The target is a protein from Strongyloidea nematodes that contains an FGGY carbohydrate kinase C-terminal domain, and the sequence here may cover just one domain.

Target sequence: MSRILAEVDRASSSLKNTPRSIPHINSLFIHERGSEDKGVEIRGLKTNTSLIDMLIGVCRGVIRNLFSLVPPELFISYGVKKLFLVGSAKQDRFLVHIKEYLKEHGANHIDLHLAETDTSAAYGIAL

The starting design, an 85-residue minibinder: SDAVFRIPLLADDDDDDGDDGVDVGIIIYDENDNPIALAYYDAAEGKFRVAVLDVDDDDDDLPERLREEIIAYARSRGAEVLPAQ

Predicted structure:
């Protein structure tokens, strides 16, 4: 697993230099309404889509869904200047999509702070 | 339904296998550097969630309104909003 994730990180860091067939993957599971388990929605899966391409699509889909809860337009409206990345969000496989999403939504002025330690204990998150 | 791409790759292989439930997240700060909310993906439950990092005050200033907007928006998208401890 770790070798695959390292390759996803490398491939994600070079997306602008390497054409890839990245499917559109919706990773949001909203099941409180009617107890439906809809699973992952995938669009644009092609015969030349590699496992790495699919995993890039998953990571992008996670980031898109995360920002669908906290749209960067709210950050701009309320003067948000900092985001702190927790968990795996600091890994290149997610970070490139965070940066691109913020740029596309006019919010690339926001400083991204990367956690150097386990963030759950450092920020008192009781999960 | 297709659960094949449930997001196991979100976990860092180098982490212990602690069951903290926060795989990918962002903490949103107000302009005064106060953390006000965490938006995250919980891979163990397959859910996107918002946890509120608030003060106890009913404050009308801009950071409190941002927190309220985040809560309202997350709920409109069907996400569970959790209070921070």

The site combines a largely hydrophobic helical surface, including the target's Leu55 to Tyr78, with a strand running from Lys82 to Val86. All structures and binding outcomes here are computational estimates, and none has been measured. Each variant changes the binder and is compared with the running best, initially the starting design.

## Ala79Leu

The binder's Ala79, in a loop, rests against the target's Leu69. Is the Ala79Leu variant expected to bind more strongly?

Prediction: No, it appears to bind more weakly. No reliable pose emerges, perhaps because leucine needs more room than this spot offers.

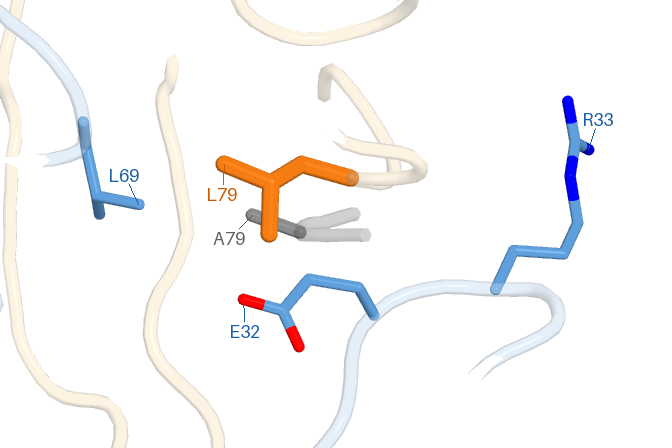
Ala79Leu near the target's Glu32, Arg33 and Leu69, with the old side chain gray, the new one orange and target residues blue. Each close-up shows one of several predicted models, with close polar atoms joined by dashes; the discussion ignores those that don't recur across predictions.

## Leu62Tyr

Leu62, in the binder's helix, leans on the target's Tyr78. Say we engineer in Leu62Tyr: gain, loss, or no real change?

Prediction: No real change. Tyr62 makes no lasting contact, while the binder's Glu69 gains a hydrogen bond to Tyr78. The leucine contact seems dispensable.

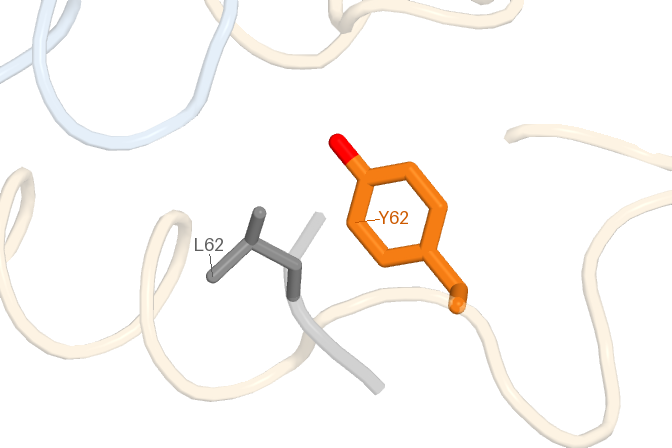
Leu62Tyr, with the old binder overlaid on the new pose.

## Ala11Leu and Ile27Tyr

Loop residue Ala11 grazes the target's Leu5, Ser88 and Arg93. Ile27, in the binder's first strand, pairs backbones with the target's Phe84 and packs against Phe84, Val86 and Tyr123. In which direction do Ala11Leu and Ile27Tyr push binding?

Prediction: Upward, and both join the running best. Leu11 meets the target's Phe94 and makes a backbone hydrogen bond to Ser88. Tyr27 keeps the old contacts except Tyr123, and the binder's Leu10 shifts from Phe94 toward Leu55. Better hydrophobic packing may help, but neither change can be credited alone.

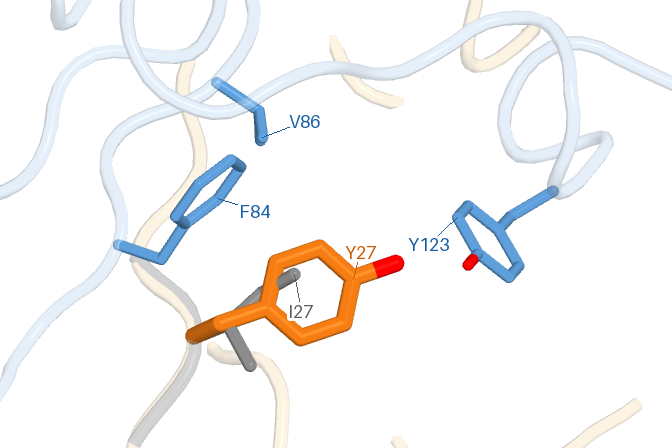
Ile27Tyr beside the target's Phe84, Val86 and Tyr123.

## Leu10Tyr

The binder's Leu10 now nestles against the target's Leu55, Val58 and Cys59, with a backbone hydrogen bond to Arg93. How does Leu10Tyr affect recognition?

Prediction: Recognition suffers badly, and the pose becomes uncertain. This nonpolar patch probably fits a compact, branched side chain better than a long ring with a polar tip.

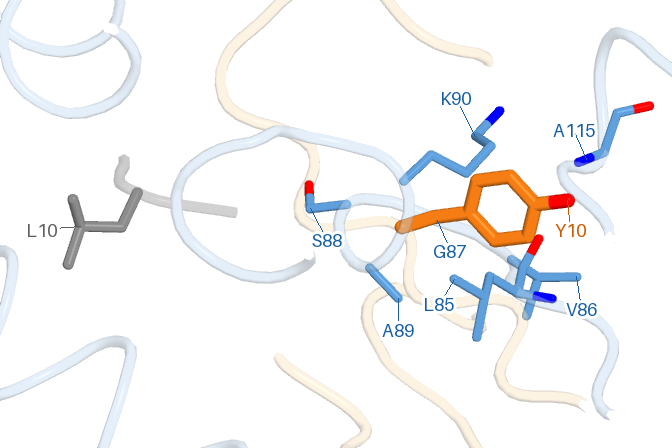
Leu10Tyr overlaid on the earlier pose, near the target's Leu85 to Lys90 and Ala115.

## Tyr27Phe and Phe48His

Tyr27 lies against the target's Phe84 and Val86, while Phe48, in the binder's third strand, contacts the target's Phe29, Val62, Asn65 and Leu66. Does a variant with Tyr27Phe and Phe48His bind more strongly?

Prediction: No, it appears to bind far more weakly, with no trustworthy pose. Polar histidine may suit that greasy surface poorly, though losing the tyrosine hydroxyl could also matter.

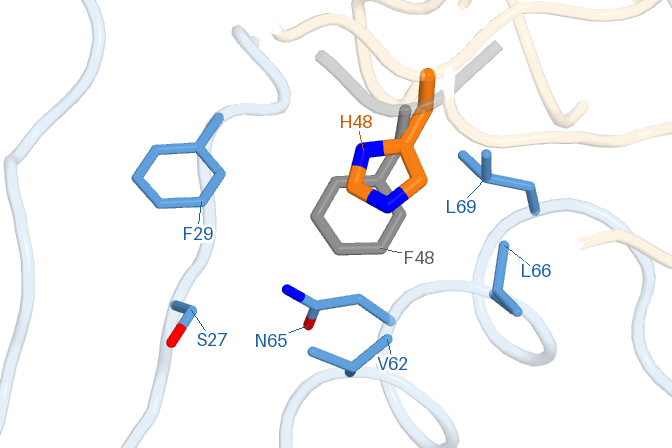
Phe48His overlaid on the earlier pose, near the target's Phe29, Val62, Asn65 and Leu66.

## Leu10Arg

Leu10 still sits on the target's Leu55, Val58 and Cys59. Say we try Leu10Arg: gain, loss, or no real change?

Prediction: A large loss, leaving no dependable pose. Like tyrosine, arginine is longer and more polar than leucine, and burying its charge here is probably costly.

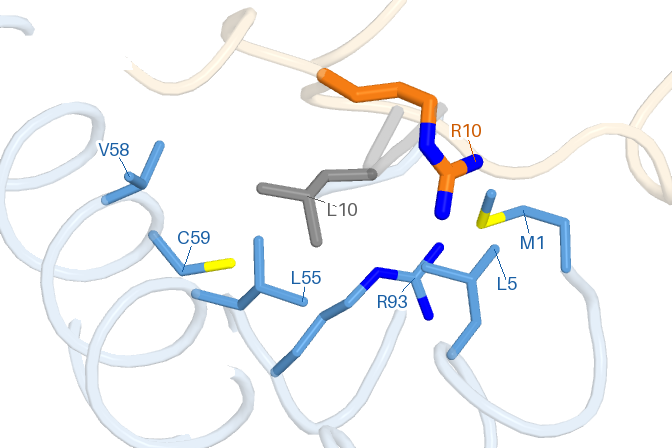
Leu10Arg overlaid on the earlier pose, near the target's Leu55, Val58, Cys59 and Arg93.

## Leu11Asn and Glu31Asp

Leu11 touches the target's Phe94 and bonds to Ser88 through the backbone, while loop residue Glu31 only brushes the target's Gly79. Which way do Leu11Asn and Glu31Asp push binding?

Prediction: Downward, and the binder's placement is unclear. Asparagine plausibly gives up hydrophobic contact with Phe94, but the two changes cannot be separated.

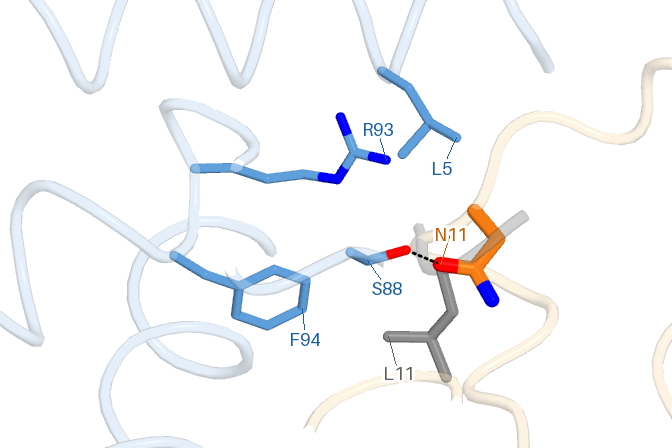
Leu11Asn near the target's Leu5, Ser88, Arg93 and Phe94.

## Pro83Leu

Pro83, in the binder's fourth strand, has no consistent contact with the target. What does Pro83Leu do to recognition?

Prediction: Recognition improves, and the change is kept. The leucine makes no consistent contact either, so the interface offers no explanation. Replacing proline restores a backbone NH, which might steady the binder's own sheet.

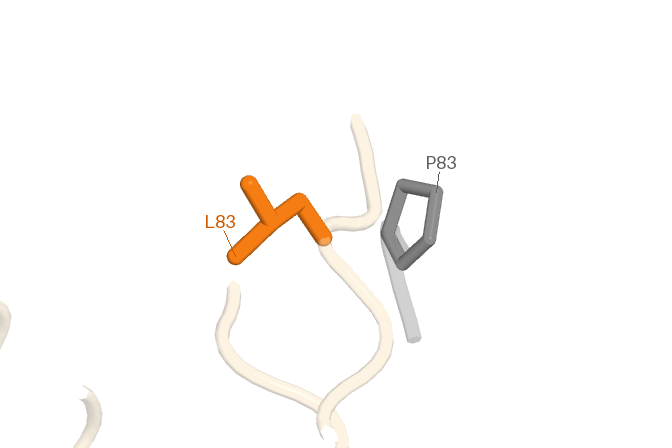
Pro83Leu, with no target residue close enough to draw.

## Gly25Ile

Gly25, in the binder's first strand, forms a backbone hydrogen bond with the target's Val86. Is the Gly25Ile variant expected to bind more strongly?

Prediction: No, it appears far weaker and finds no convincing pose. Isoleucine normally suits strands, so the likely problem is crowding where the two backbones meet.

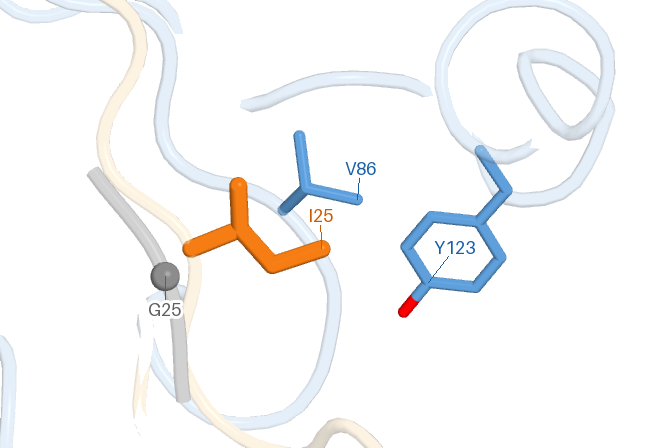
Gly25Ile beside the target's Val86 and Tyr123.

## Gly18Phe

Gly18 sits in an aspartate-rich binder loop without holding on to the target. With Gly18Phe, do we get a gain, a loss, or no real change?

Prediction: No real change. The ring finds no stable partner, which probably leaves it little to contribute.

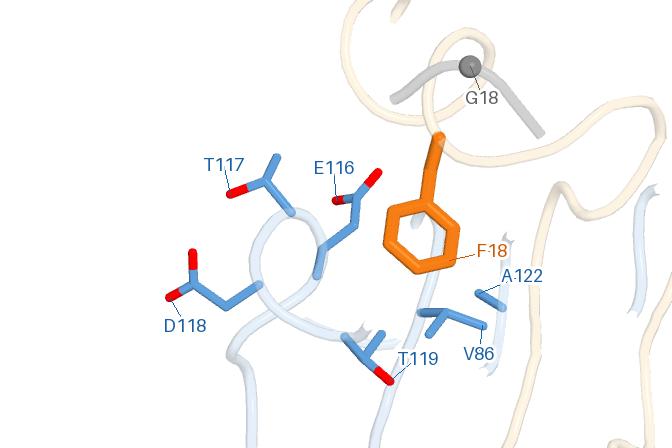
Gly18Phe near the target's Val86, Glu116 to Thr119, and Ala122.

## Glu31Phe

The binder's Glu31 just skims the target's Gly79. In which direction does Glu31Phe move binding?

Prediction: Downward. Phe31 only grazes the target's Tyr78 and Gly79. Elsewhere, the binder's Leu11 picks up Val58, but Phe5 and Leu10 lose it, and Leu10 also leaves Cys59. The ring seems to bury too little to offset that rearrangement.

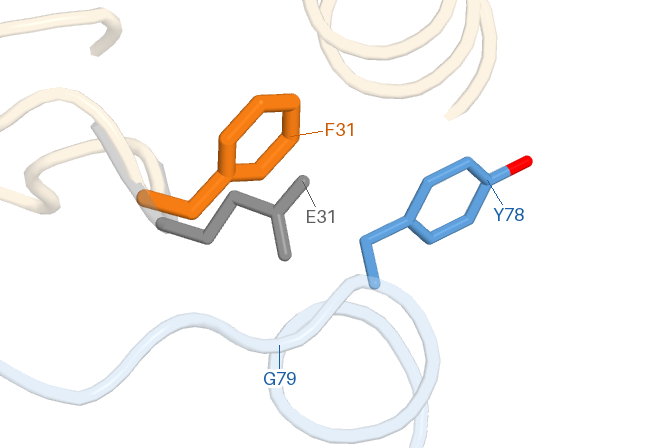
Glu31Phe beside the target's Tyr78 and Gly79.

## Val22Tyr

Val22, just before the binder's first strand, lightly touches the target's Val86 and Gly87. How does Val22Tyr affect recognition?

Prediction: Recognition suffers greatly. Tyr22 makes no lasting contact, the binder's Asp12 loses its backbone hydrogen bond to Ser88, and Val24 parts from the target's Val62. The bulky ring may disturb the approach to the strand.

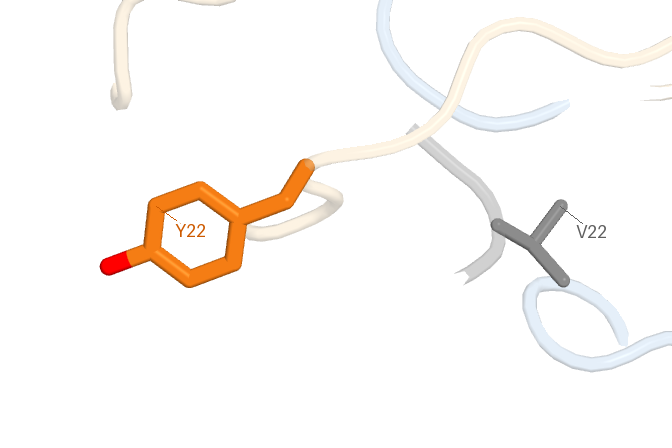
Val22Tyr, with the old binder overlaid on the new pose.

## Leu53Ala

Leu53, in the binder's third strand, has no regular partner on the target at this stage. Does the Leu53Ala variant bind more strongly?

Prediction: No, it appears comparable. Ala53 brushes the target's Gly124 and Ile125, and the binder's Ala84 now meets Ile125. The larger side chain seems unnecessary here.

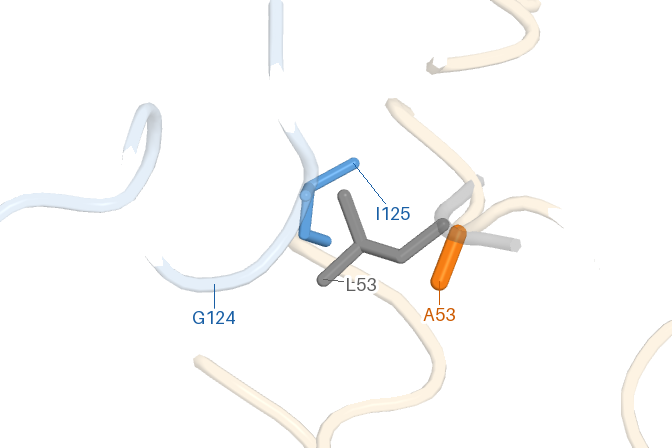
Leu53Ala near the target's Gly124 and Ile125.

## Ala74Arg

Ala74, in the binder's helix, is in faint contact with the target's Leu69. Say we introduce Ala74Arg: gain, loss, or no real change?

Prediction: A large loss, with no credible pose. A long, charged side chain may crowd Leu69 or upset the helix's packing within the binder.

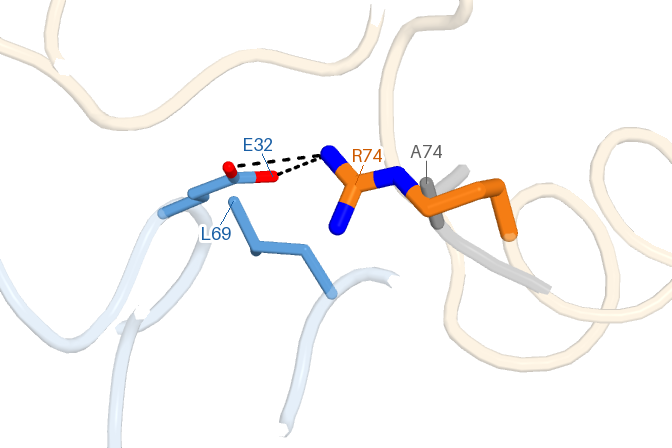
Ala74Arg near the target's Glu32 and Leu69.

## Ala39Met

Ala39, in the binder's second strand, touches the target's Val70. Which way does Ala39Met push binding?

Prediction: Upward, making this the running best. Met39 reaches the target's Leu66 and Phe67 as well as Val70, although the binder's Ile26 gives up its own contact with that leucine. Flexible, nonpolar methionine probably fills space that alanine leaves empty.

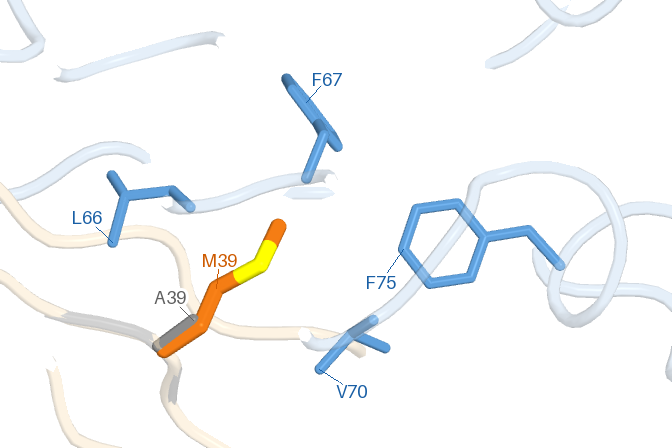
Ala39Met among the target's Leu66, Phe67, Val70 and Phe75.

## Ile70Phe and Arg77Asp

In the binder's helix, Ile70 rests on the target's Val70, and Arg77 hydrogen-bonds to the backbone of the target's Ser68. What do Ile70Phe and Arg77Asp do to recognition?

Prediction: Recognition suffers. Phe70 adds the target's Pro71 and Leu74, but Asp77 loses the hydrogen bond and only skims its neighbours, including the target's Glu32. The lost bond or charge repulsion could be responsible, as could the larger ring, since the binder's Val50 loses Val70.

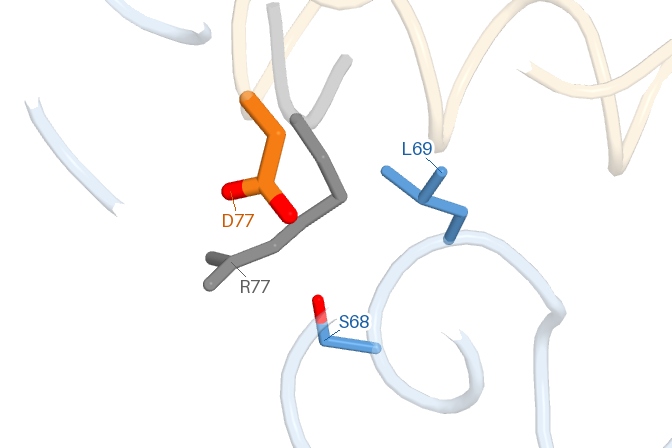
Arg77Asp beside the target's Ser68 and Leu69.

## Leu66Met

The binder's Leu66, also in the helix, lies against the target's Tyr78. Is the Leu66Met variant expected to bind more strongly?

Prediction: No, it appears comparable. Met66 keeps Tyr78 and adds the target's Val80, while the binder's Glu69 slips off Tyr78. Either nonpolar side chain seems adequate.

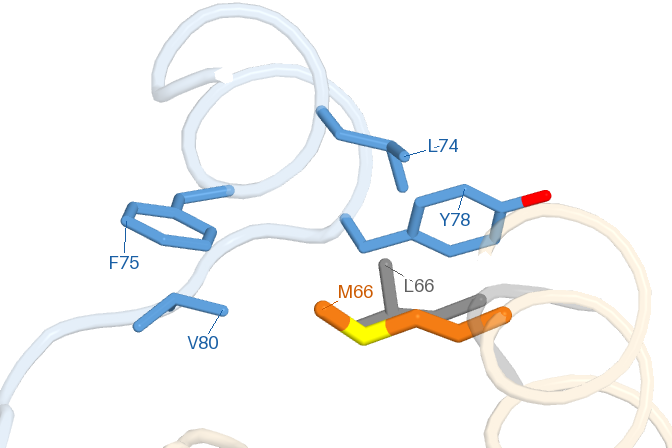
Leu66Met near the target's Leu74, Phe75, Tyr78 and Val80.

## Tyr29Ile

Tyr29, in the binder's first strand, pairs backbones with the target's Lys82 and packs against Lys82 and Phe84. Say we make Tyr29Ile: gain, loss, or no real change?

Prediction: Gain, and the change carries forward. Ile29 keeps those contacts and adds the target's Leu83 and Tyr123. Its branched, strand-favoring shape probably fits more snugly.

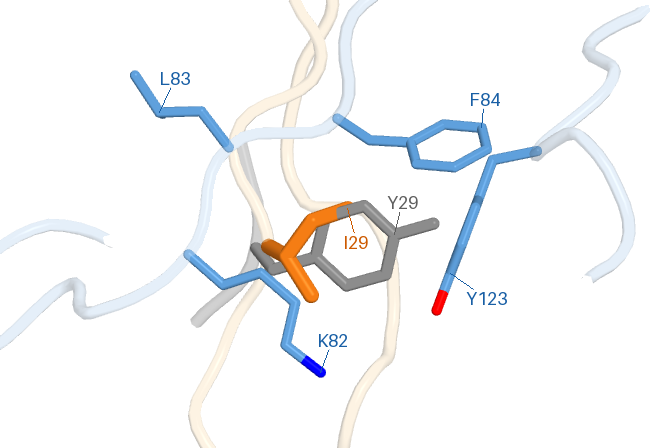
Tyr29Ile beside the target's Lys82, Leu83, Phe84 and Tyr123.

## Gln85Asn

Gln85, the binder's last residue, now has no persistent contact with the target. In which direction does Gln85Asn push binding?

Prediction: Nowhere; it stays put. Asn85 is similarly unengaged, so shortening the side chain probably matters little.

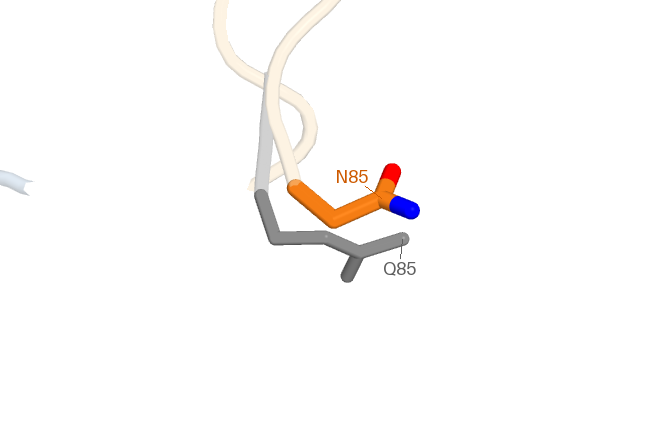
Gln85Asn, with no target residue close enough to draw.

## What this target wants

The overall best design carries Ala11Leu, Ile27Tyr, Tyr29Ile, Ala39Met and Pro83Leu. It has a confidently modelled interface and is predicted to bind far better than the starting design.

Final sequence: SDAVFRIPLLLDDDDDDGDDGVDVGIYIIDENDNPIALMYYDAAEGKFRVAVLDVDDDDDDLPERLREEIIAYARSRGAEVLLAQ

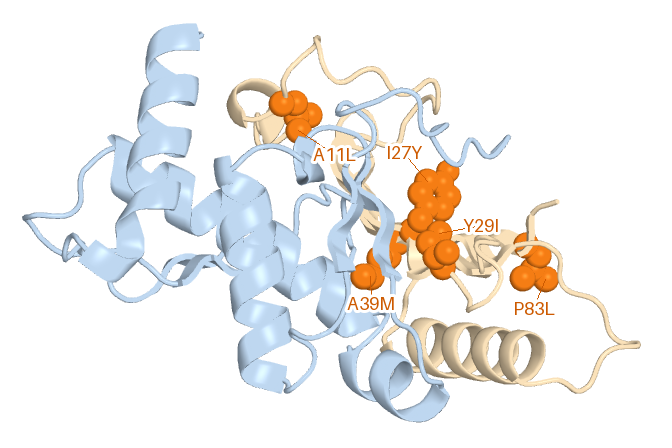
The final complex, with the target pale blue, the binder pale orange and changed side chains as orange spheres.

The predictions favor a binder strand that pairs with the target's Lys82 to Ser88 through binder positions 23, 25, 27 and 29. Glycine is preferred to isoleucine at 25, and isoleucine to tyrosine at 29. Tyr27 covers the target's Phe84 and Val86, though its benefit is only seen together with Leu11.

Against the target's helices, the predictions favor nonpolar side chains sized to the space: leucine at binder position 10 for Leu55, Val58 and Cys59, and methionine at 39 for Leu66, Phe67 and Val70. The binder's Val24, Ile26 and Ile28 add hydrophobic packing. Phe48 and the hydrogen-bonding Arg77 look worth keeping, although each is only replaced alongside another change. Away from the interface, leucine is favored over proline at 83.

The changes to avoid, by these predictions, are longer, more polar side chains at binder position 10 and added bulk at 22, 25, 31, 74 and 79. Positions 18, 53, 62, 66 and 85 tolerate the changes tried, with no expected gain.